Our target was YtrA, an HTH-type transcriptional repressor from Actinomycetota, represented by this sequence: MLIRIDTNSSVPLFEQITSALRRAIADGSLPGGSPLPPARELAEGLEVNMHTVLRAYQILCAEDLVNMRRGRGAYVSDNHPDSRALIIEQVQGLVLQAKRLGFNSDEVVELIKGAMA

Our starting binder was an antibody Fv with these heavy and light chains: VH: DVQLQESGPSLVKPSQTLSLTCSVTGDSSPYEYWSWIRKFPGNRLEYMGFVLDEDDTDYNPSLKSRISITRDTSKNQYYLDLNSVTTEDTATYYCANILEPYWGQGTLVTVSA VL: DIVLTQSPATLSVTPGNSVSLSCRASQSIDDDLHWYQQKSHESPRLLIKYATELESGIPSRFSGSGSGTDFTLSINSVETEDFGMYFCQQSADELLTFGGGTKLEIK

Predicted starting complex, target first:
């Protein structure tokens, strides 16, 4: 798996890692059930601190894009991970714009509820 | 919820190996990075190392020559072995999940002749 | 090794007043700084992760601020249950390190 990071970017390294992995899940490059590399191995390959990779994996777990089992490690979810990753990308874009425009979370939630009615 | 519990001897003689077990029960964490941390008299905390599910380990360099952290996935247990202990290894030992809120209760181990 | 220096070593406060605890890193650690509380006879409890993120279930009177080398844990209107030890911990390096702690005690 090839992930490119830009140490000159203003985007934090852990966010670059999550975005790259989320994109690979969304476009099907990492299908459901695919194992993720151990955090140390990925960190060595990216030349970043292992805890930066751990932070990225935790975010993906909180998004239900990555699951974990004892004895198996971290792997891509088996439950429509490509569709979920695509939606999460859209939500992150919306949240960024909403914050820029001064919306709070309750306002955004009500807009989404209305649009899905 | 995940629960962690340390077990092992409370007294170890100098030059022996300190062996502790961390037993994990409850719902699994999304990520299994299990660590050992110890608290010395005087409230100084020291990270000792961790083990991943894939048997990959990382150790504090000051302990690297005498520490081993292993796992038994069939028993859902993680182990600490610290060789050649001295009285300076007297501490409360905790198992914890790295970057998550799960810590064991801690077990005091006294190293004394 | 990244050294975390906590100050003050002891902080005496009357319940109801607000306090701030300092943690200073020997080099920039961005936001890779976490705060724990440890009461007598208890294991440490995570309060704040990544400098500012309040852990689920932690009262909102706790807050964190700072980045780089200087970090602060703030407790608005200290309650009697808040007395105990407070530690900062960094995860910016492969070797995780803790500060020496601040004891919060009743004045």
């Amino acid at each position: 798996m090839l992930i490119r990071i830009d140490t000159n970017s203003s985007v934090p390294l852990f966010e670059q890692i999550t975005s790259a992995l989320r994109r690979a899940i969304a476009d099907g490059s990492l299908p459901g059930g695919s194992p993720l590399p151990p955090a140390r191995e990925l960190a060595e390959g990216l030349e970043v601190n292992m805890h930066t990779v751990l932070r990225a994996y935790q975010i993906l777990c909180a998004e239900d894009l990555v699951n974990m089992r004892r004895g198996r490690g971290a792997y891509v979810s088996d439950n429509h991970p490509d569709s979920r990753a695509l939606i999460i990308e859209q939500v992150q874009g919306l949240v960024l714009q909403a914050k820029r425009l001064g919306f709070n979370s309750d306002e955004v939630v009500e807009l989404i509820k209305g649009a899905m009615a | 919820d995940v629960q962690l519990q340390e077990s092992g001897p409370s007294l170890v003689k100098p030059s022996q190996t300190l062996s502790l077990t961390c037993s994990v029960t409850g719902d699994s964490s999304p990520y299994e990075y299990w660590s050992w941390i110890r608290k010395f008299p005087g409230n100084r905390l020291e990270y000792m190392g961790f083990v991943l599910d894939e048997d990959d380990t990382d150790y504090n360099p000051s302990l690297k020559s005498r520490i081993s952290i292993t796992r038994d996935t069939s028993k859902n247990q993680y182990y600490l072995d610290l060789n050649s202990v001295t009285t300076e290894d007297t501490a409360t030992y905790y198992c914890a999940n790295i970057l998550e809120p799960y810590w064991g209760q801690g077990t005091l181990v006294t190293v004394s002749a | 090794d990244i050294v975390l220096t906590q100050s003050p070593a002891t902080l005496s406060v009357t319940p109801g007043n607000s306090v701030s605890l300092s943690c200073r890193a020997s080099q920039s650690i961005d936001d890779d700084l976490h705060w724990y509380q440890q009461k007598s006879h208890e294991s440490p409890r995570l309060l704040i992760k990544y400098a500012t993120e309040l852990e689920s279930g932690i009262p909102s009177r706790f807050s964190g601020s700072g980045s780089g080398t200087d970090f602060t844990l703030s407790i608005n209107s200290v309650e009697t249950e808040d007395f105990g030890m407070y530690f900062c911990q960094q995860s910016a390096d492969e070797l995780l390190t803790f500060g020496g702690g601040t004891k919060l005690e009743i004045k």

Numbering runs sequentially along each chain, without an antibody scheme. I'll call binder residues heavy or light; all others belong to the target. The structures and effects I'll describe are computed predictions, plausible but untested by experiment.

The site was rich in arginine. Target R70 formed a salt bridge with heavy E32, R40 with heavy D56, and R55 with light D31, light D32 and light E53. Target M50, H51, L54 and M68 offered surfaces for aromatic and aliphatic side chains. Each variant was made from the best design so far, which I'll call the reference, and compared with it.

Predicted binding under heavy E32D was improved. The glutamate had rested against target R70 and formed a salt bridge with it. Aspartate, one methylene shorter, stayed against R70 but traded the bridge for a hydrogen bond to the G71 backbone, suggesting that a shorter reach suited this target loop. This became the reference.

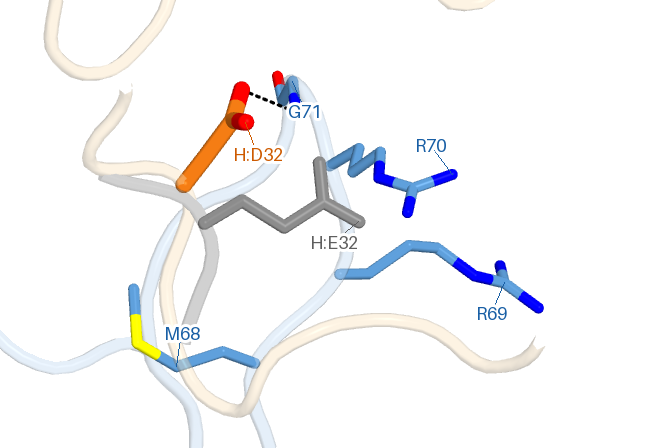
Heavy E32D beside target R70 and G71, with the old side chain gray, the new one orange and target residues blue. Throughout, dashed lines are the polar contacts of just the one model drawn; the description keeps to bonds found in a majority of the models.

For heavy G26R/E100T with light L96Y, the model gave greatly impaired binding. Heavy G26 had no stable partner, but heavy E100 had hydrogen-bonded to target Q58, and light L96 had leaned on H51. The variant could not be placed reliably. Adding positive charge and removing an acid may have been unwelcome at so basic a site, though no substitution was isolated.

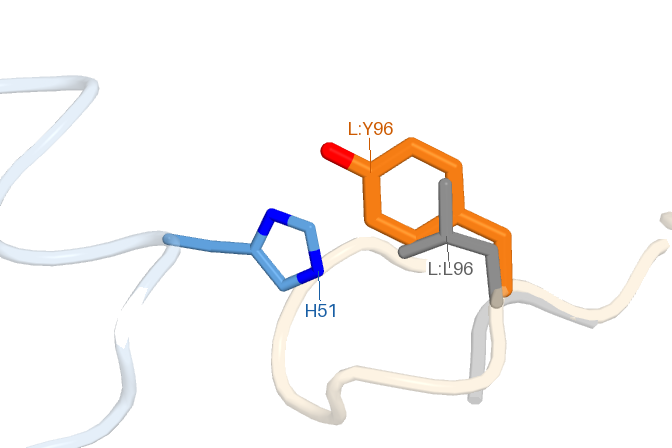
Light L96Y near target H51, with the variant laid onto the earlier design's pose.

The next substitution was light D31N, and the predicted outcome was a decline in binding. The aspartate had formed a salt bridge with target R55. Asparagine has nearly the same shape but is neutral, so the charge probably mattered, although the new complex was too uncertain to inspect.

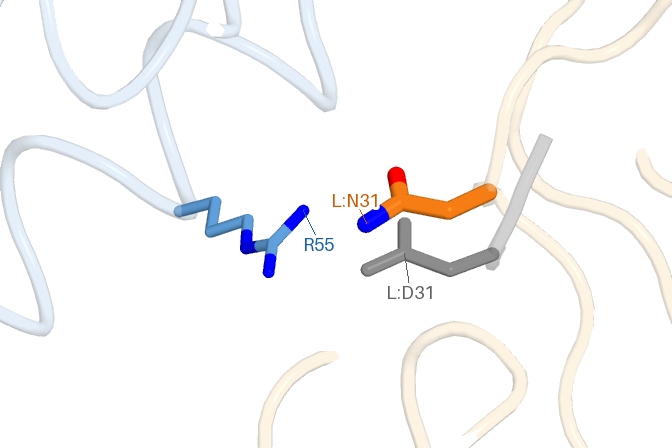
Light D31N beside target R55.

Against the reference, heavy L99P with light L96F was modelled as a far weaker binder. Heavy L99 had touched target L54 while its backbone hydrogen-bonded to Q58, and light L96 had met H51. No dependable arrangement emerged. Proline restricts the backbone and lacks an amide hydrogen, while phenylalanine needs more room than leucine; either could have been responsible.

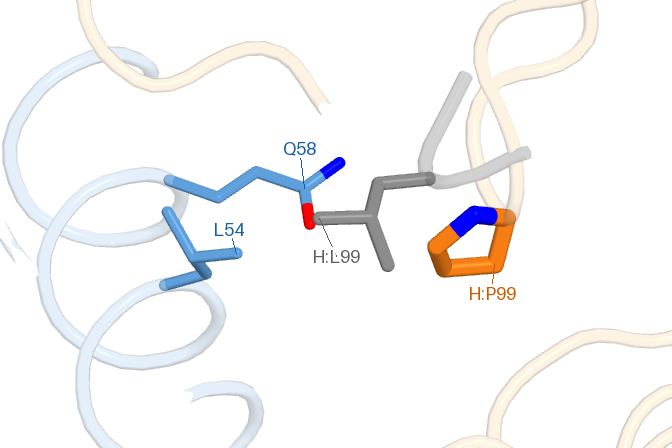
Heavy L99P near target L54 and Q58, with the variant superimposed on the earlier design's pose.

Computed binding under light E94F was severely impaired. The glutamate had only grazed target R40, N49, M50 and H51, yet with phenylalanine the model settled on no clear binding mode. A large nonpolar ring was presumably a poor fit for this partly polar corner.

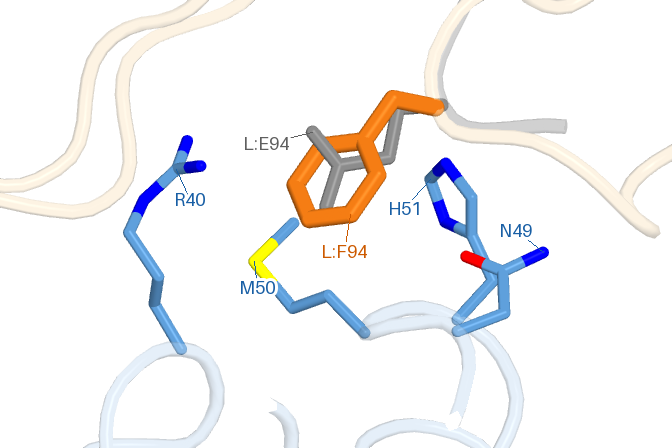
Light E94F among target R40, N49, M50 and H51.

For heavy Y33P, the model returned much poorer binding. The tyrosine had lain against target L54, and the variant's position was left unresolved. Proline both removed the ring and probably distorted the first heavy-chain binding loop.

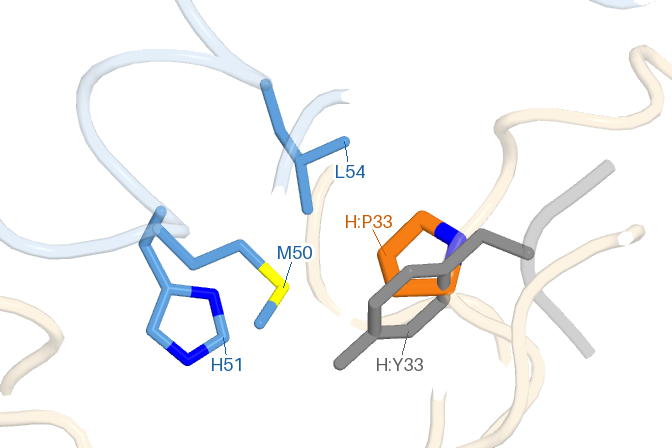
Heavy Y33P facing target M50, H51 and L54.

Then came heavy G26D/P30S, and the predicted outcome was an improvement. Heavy position 26 made no lasting contact before or after. Heavy P30 had brushed target M68, whereas the serine brushed R69 and R70, and heavy Y33 gained a hydrogen bond to H51. Releasing the proline may have let the loop settle, but neither substitution was tested alone. Both entered the reference.

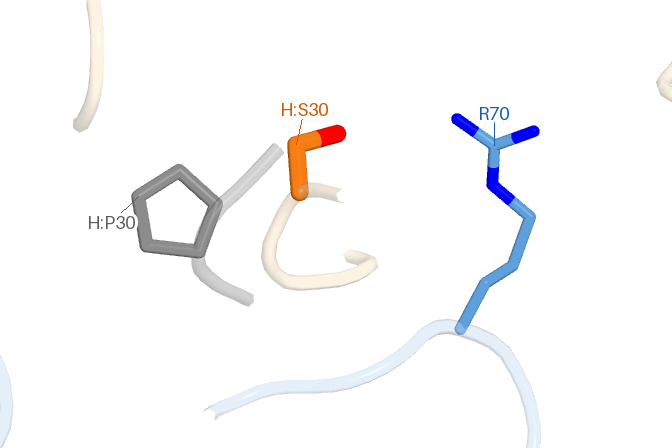
Heavy P30S near target R70, with the old binder laid onto the new pose.

Relative to that reference, heavy D56Q with light Y50E was expected to bind far more weakly. Heavy D56 had made a salt bridge with target R40, and light Y50 had rested on R55. The variant gave no trustworthy structure. It lacked both that charge and that ring, and offering R55 another acid apparently did not compensate.

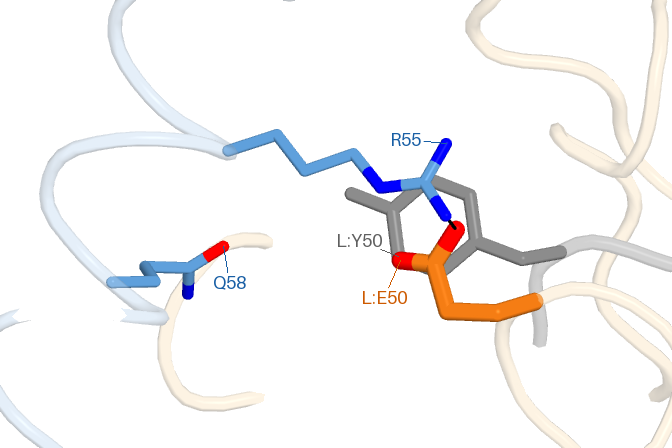
Light Y50E beside target R55 and Q58.

Modelled binding under heavy Y33N/E54Y with light Y50W was sharply impaired. Heavy Y33 had hydrogen-bonded to target H51 and covered H51 and L54; asparagine scarcely reached L54. Heavy L99 also lost its hold on L54 and Q58. Light W50 kept the contact with R55, and heavy Y54 exchanged a glancing touch on P38 for a hydrogen bond to the R72 backbone. The losses along the target helix plausibly outweighed such gains.

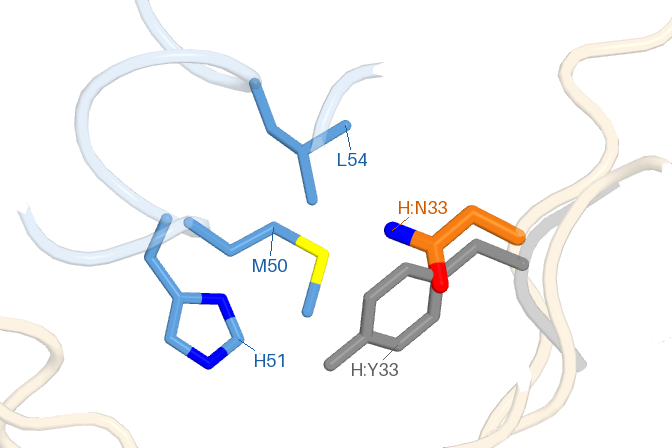
Heavy Y33N facing target M50, H51 and L54.

For heavy D32G/D53T with light Y50R, the prediction was greatly reduced binding. Heavy D32 had engaged target R70 and G71, heavy D53 had skimmed G71 through G73, and light Y50 had met R55. The new contacts could not be read with confidence. Removing acids and placing an arginine near R55 probably spoiled the charge match.

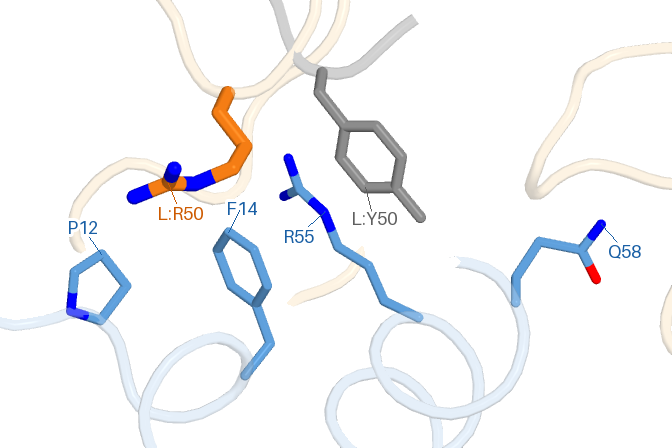
Light Y50R with target P12, F14, R55 and Q58.

The binder next received heavy Y31W/L52V with light L96H, and the computed outcome was a steep decline. Heavy Y31 had sat against target L54, M68 and G73; tryptophan kept M68 but otherwise met Y57, Q58 and C61. Shortening heavy L52 loosened its contact with M50. Light H96 stayed against H51 and added a hydrogen bond, and light E53 gained a salt bridge with R55. With gains beside the losses, the contacts did not readily explain so large a drop.

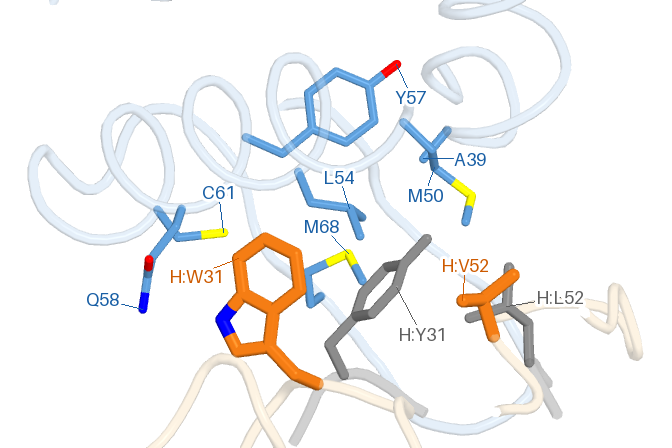
Heavy Y31W/L52V with target M50, L54, Y57, Q58, C61 and M68.

Compared with the reference, heavy Y31Q/L99V with light E53M was a weaker predicted binder. Heavy Q31 retained only target M68. Heavy V99 gave up the L54 packing and the backbone bond to Q58, and light M53 lost the glutamate's faint touch on R55. Heavy Y33 also lost its bond to H51. New contacts elsewhere, including a salt bridge from heavy D27 to R70, seemingly could not offset the thinner packing around L54.

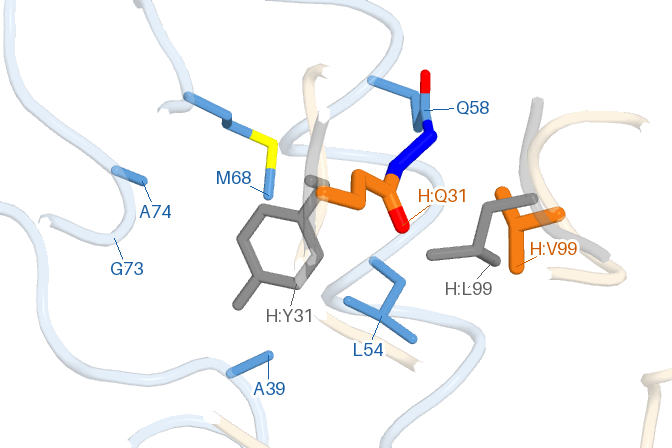
Heavy Y31Q/L99V with target L54, Q58, M68 and G73.

Predicted binding under heavy D26G with light D93E/E94D was improved. The restored heavy glycine now hydrogen-bonded through its backbone to target R70. Light position 93 kept its backbone bond to H51, and light position 94 its bond to the M50 backbone. Elsewhere, heavy Y31 gained packing against A39, and light S91 against H51. This suggested a closer overall fit that I can't assign to one substitution. All three entered the reference.

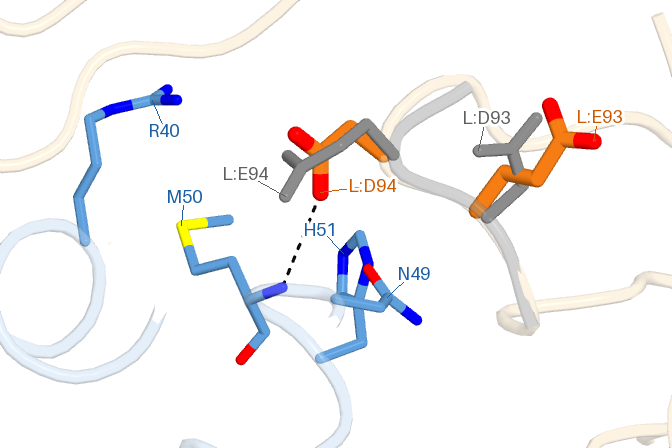
Light D93E/E94D with target R40, N49, M50 and H51.

For light A92Q, the model reported severely impaired binding. Glutamine kept the alanine's backbone hydrogen bond to target N49, but neighbouring light S91 lost its own. Heavy Y31 gained contact with Y57, and light D94 a salt bridge with R40. The larger side chain may have disturbed the loop around N49, though the contacts only partly explained the cost.

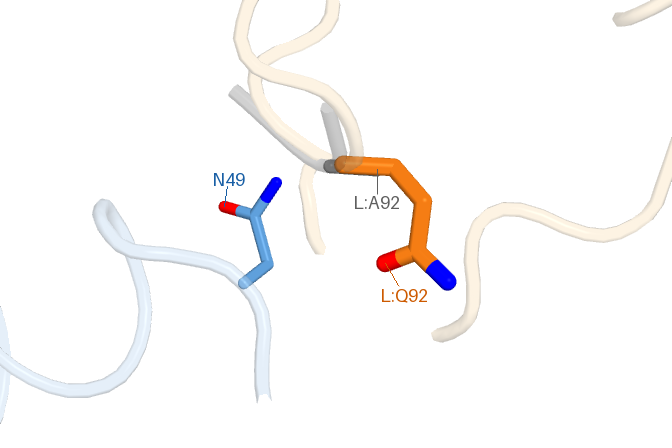
Light A92Q beside target N49.

Then came heavy D32R/Y33F/D58N, and the predicted outcome was a large decline. Heavy R32 lost the aspartate's contacts with target R70 and G71, plausibly through repulsion. Heavy F33 stayed against H51 and L54 but lacked the hydroxyl for bonding to H51, while heavy position 58 went from grazing R40 to resting on M50. The whole binder shifted, and heavy G26 and heavy Y31 lost hydrogen bonds too.

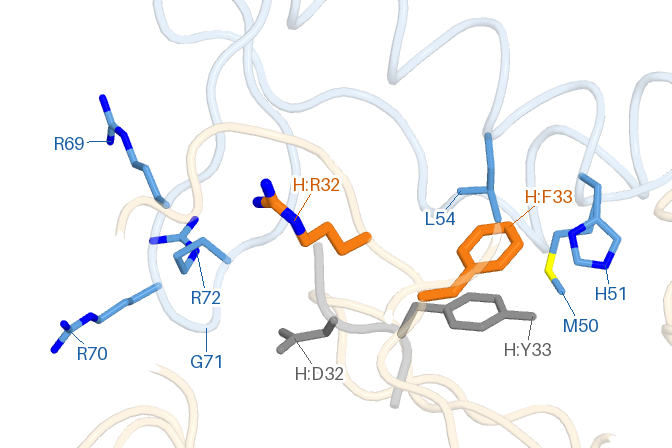
Heavy D32R/Y33F with target M50, H51, L54, R70 and G71.

As a variant of the reference, heavy Y31F with light D94F was computed to bind more weakly. Without its hydroxyl, the heavy-chain ring lost the hydrogen bond to the target A39 backbone; it kept L54 and M68 but left A39, G73 and A74 for Y57 and Q58. Light F94 lost the bond to the M50 backbone and found no steady partner, and light E93 lost its bond to H51. A new salt bridge from heavy D58 to R40 apparently did not cover these losses.

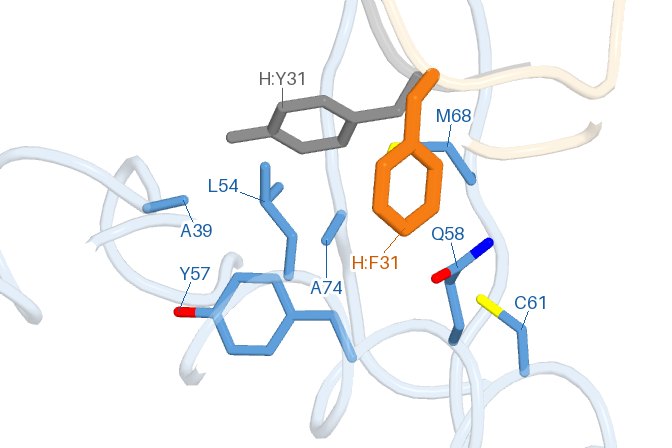
Heavy Y31F with target A39, L54, Y57, Q58, M68 and A74.

The best design overall therefore carried heavy P30S/E32D and light D93E/E94D, with heavy position 26 back at glycine. It was predicted to bind far better than the start, with moderate confidence in the interface. Here are its sequences: VH: DVQLQESGPSLVKPSQTLSLTCSVTGDSSSYDYWSWIRKFPGNRLEYMGFVLDEDDTDYNPSLKSRISITRDTSKNQYYLDLNSVTTEDTATYYCANILEPYWGQGTLVTVSA VL: DIVLTQSPATLSVTPGNSVSLSCRASQSIDDDLHWYQQKSHESPRLLIKYATELESGIPSRFSGSGSGTDFTLSINSVETEDFGMYFCQQSAEDLLTFGGGTKLEIK

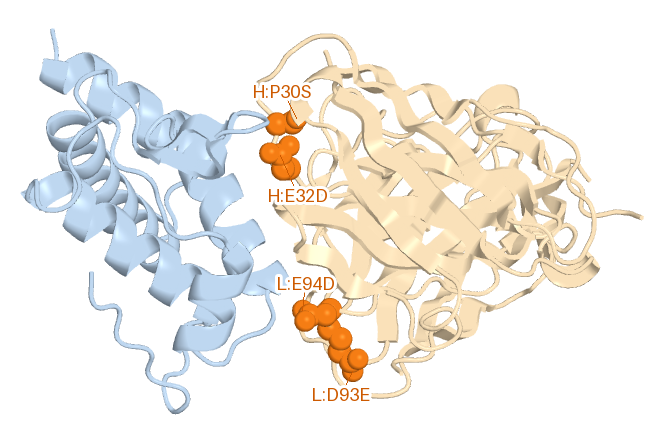
The whole final complex, with the target pale blue, the binder pale orange and side chains that differ from the start as orange spheres.

So what did this target want? The predictions favored a heavy-chain loop that surrounded target R70 with backbone hydrogen bonds, from heavy G26, D27, S28 and S30, while a short acid at heavy position 32 reached G71. They favored tyrosines at heavy positions 31 and 33, whose rings met L54 and whose hydroxyls could bond to A39 and H51. Heavy F50, heavy L99 and light L96 supplied nonpolar packing against M50, L54 and H51.

They also favored acids facing the other arginines: heavy D56 at R40, and light D31 and light D32 at R55, alongside the ring of light Y50. Light positions 91 to 94 held target N49 through H51, with a small residue preferred at light 92 and an acid at light 94.

The clearest things to avoid, from single substitutions, were neutralizing light D31, proline at heavy 33, glutamine at light 92 and phenylalanine at light 94. Added arginines, rings at light 96 and replacements for heavy Y31, heavy L99 or light Y50 also fared poorly in the predictions, but only in combinations, so those cautions are less certain.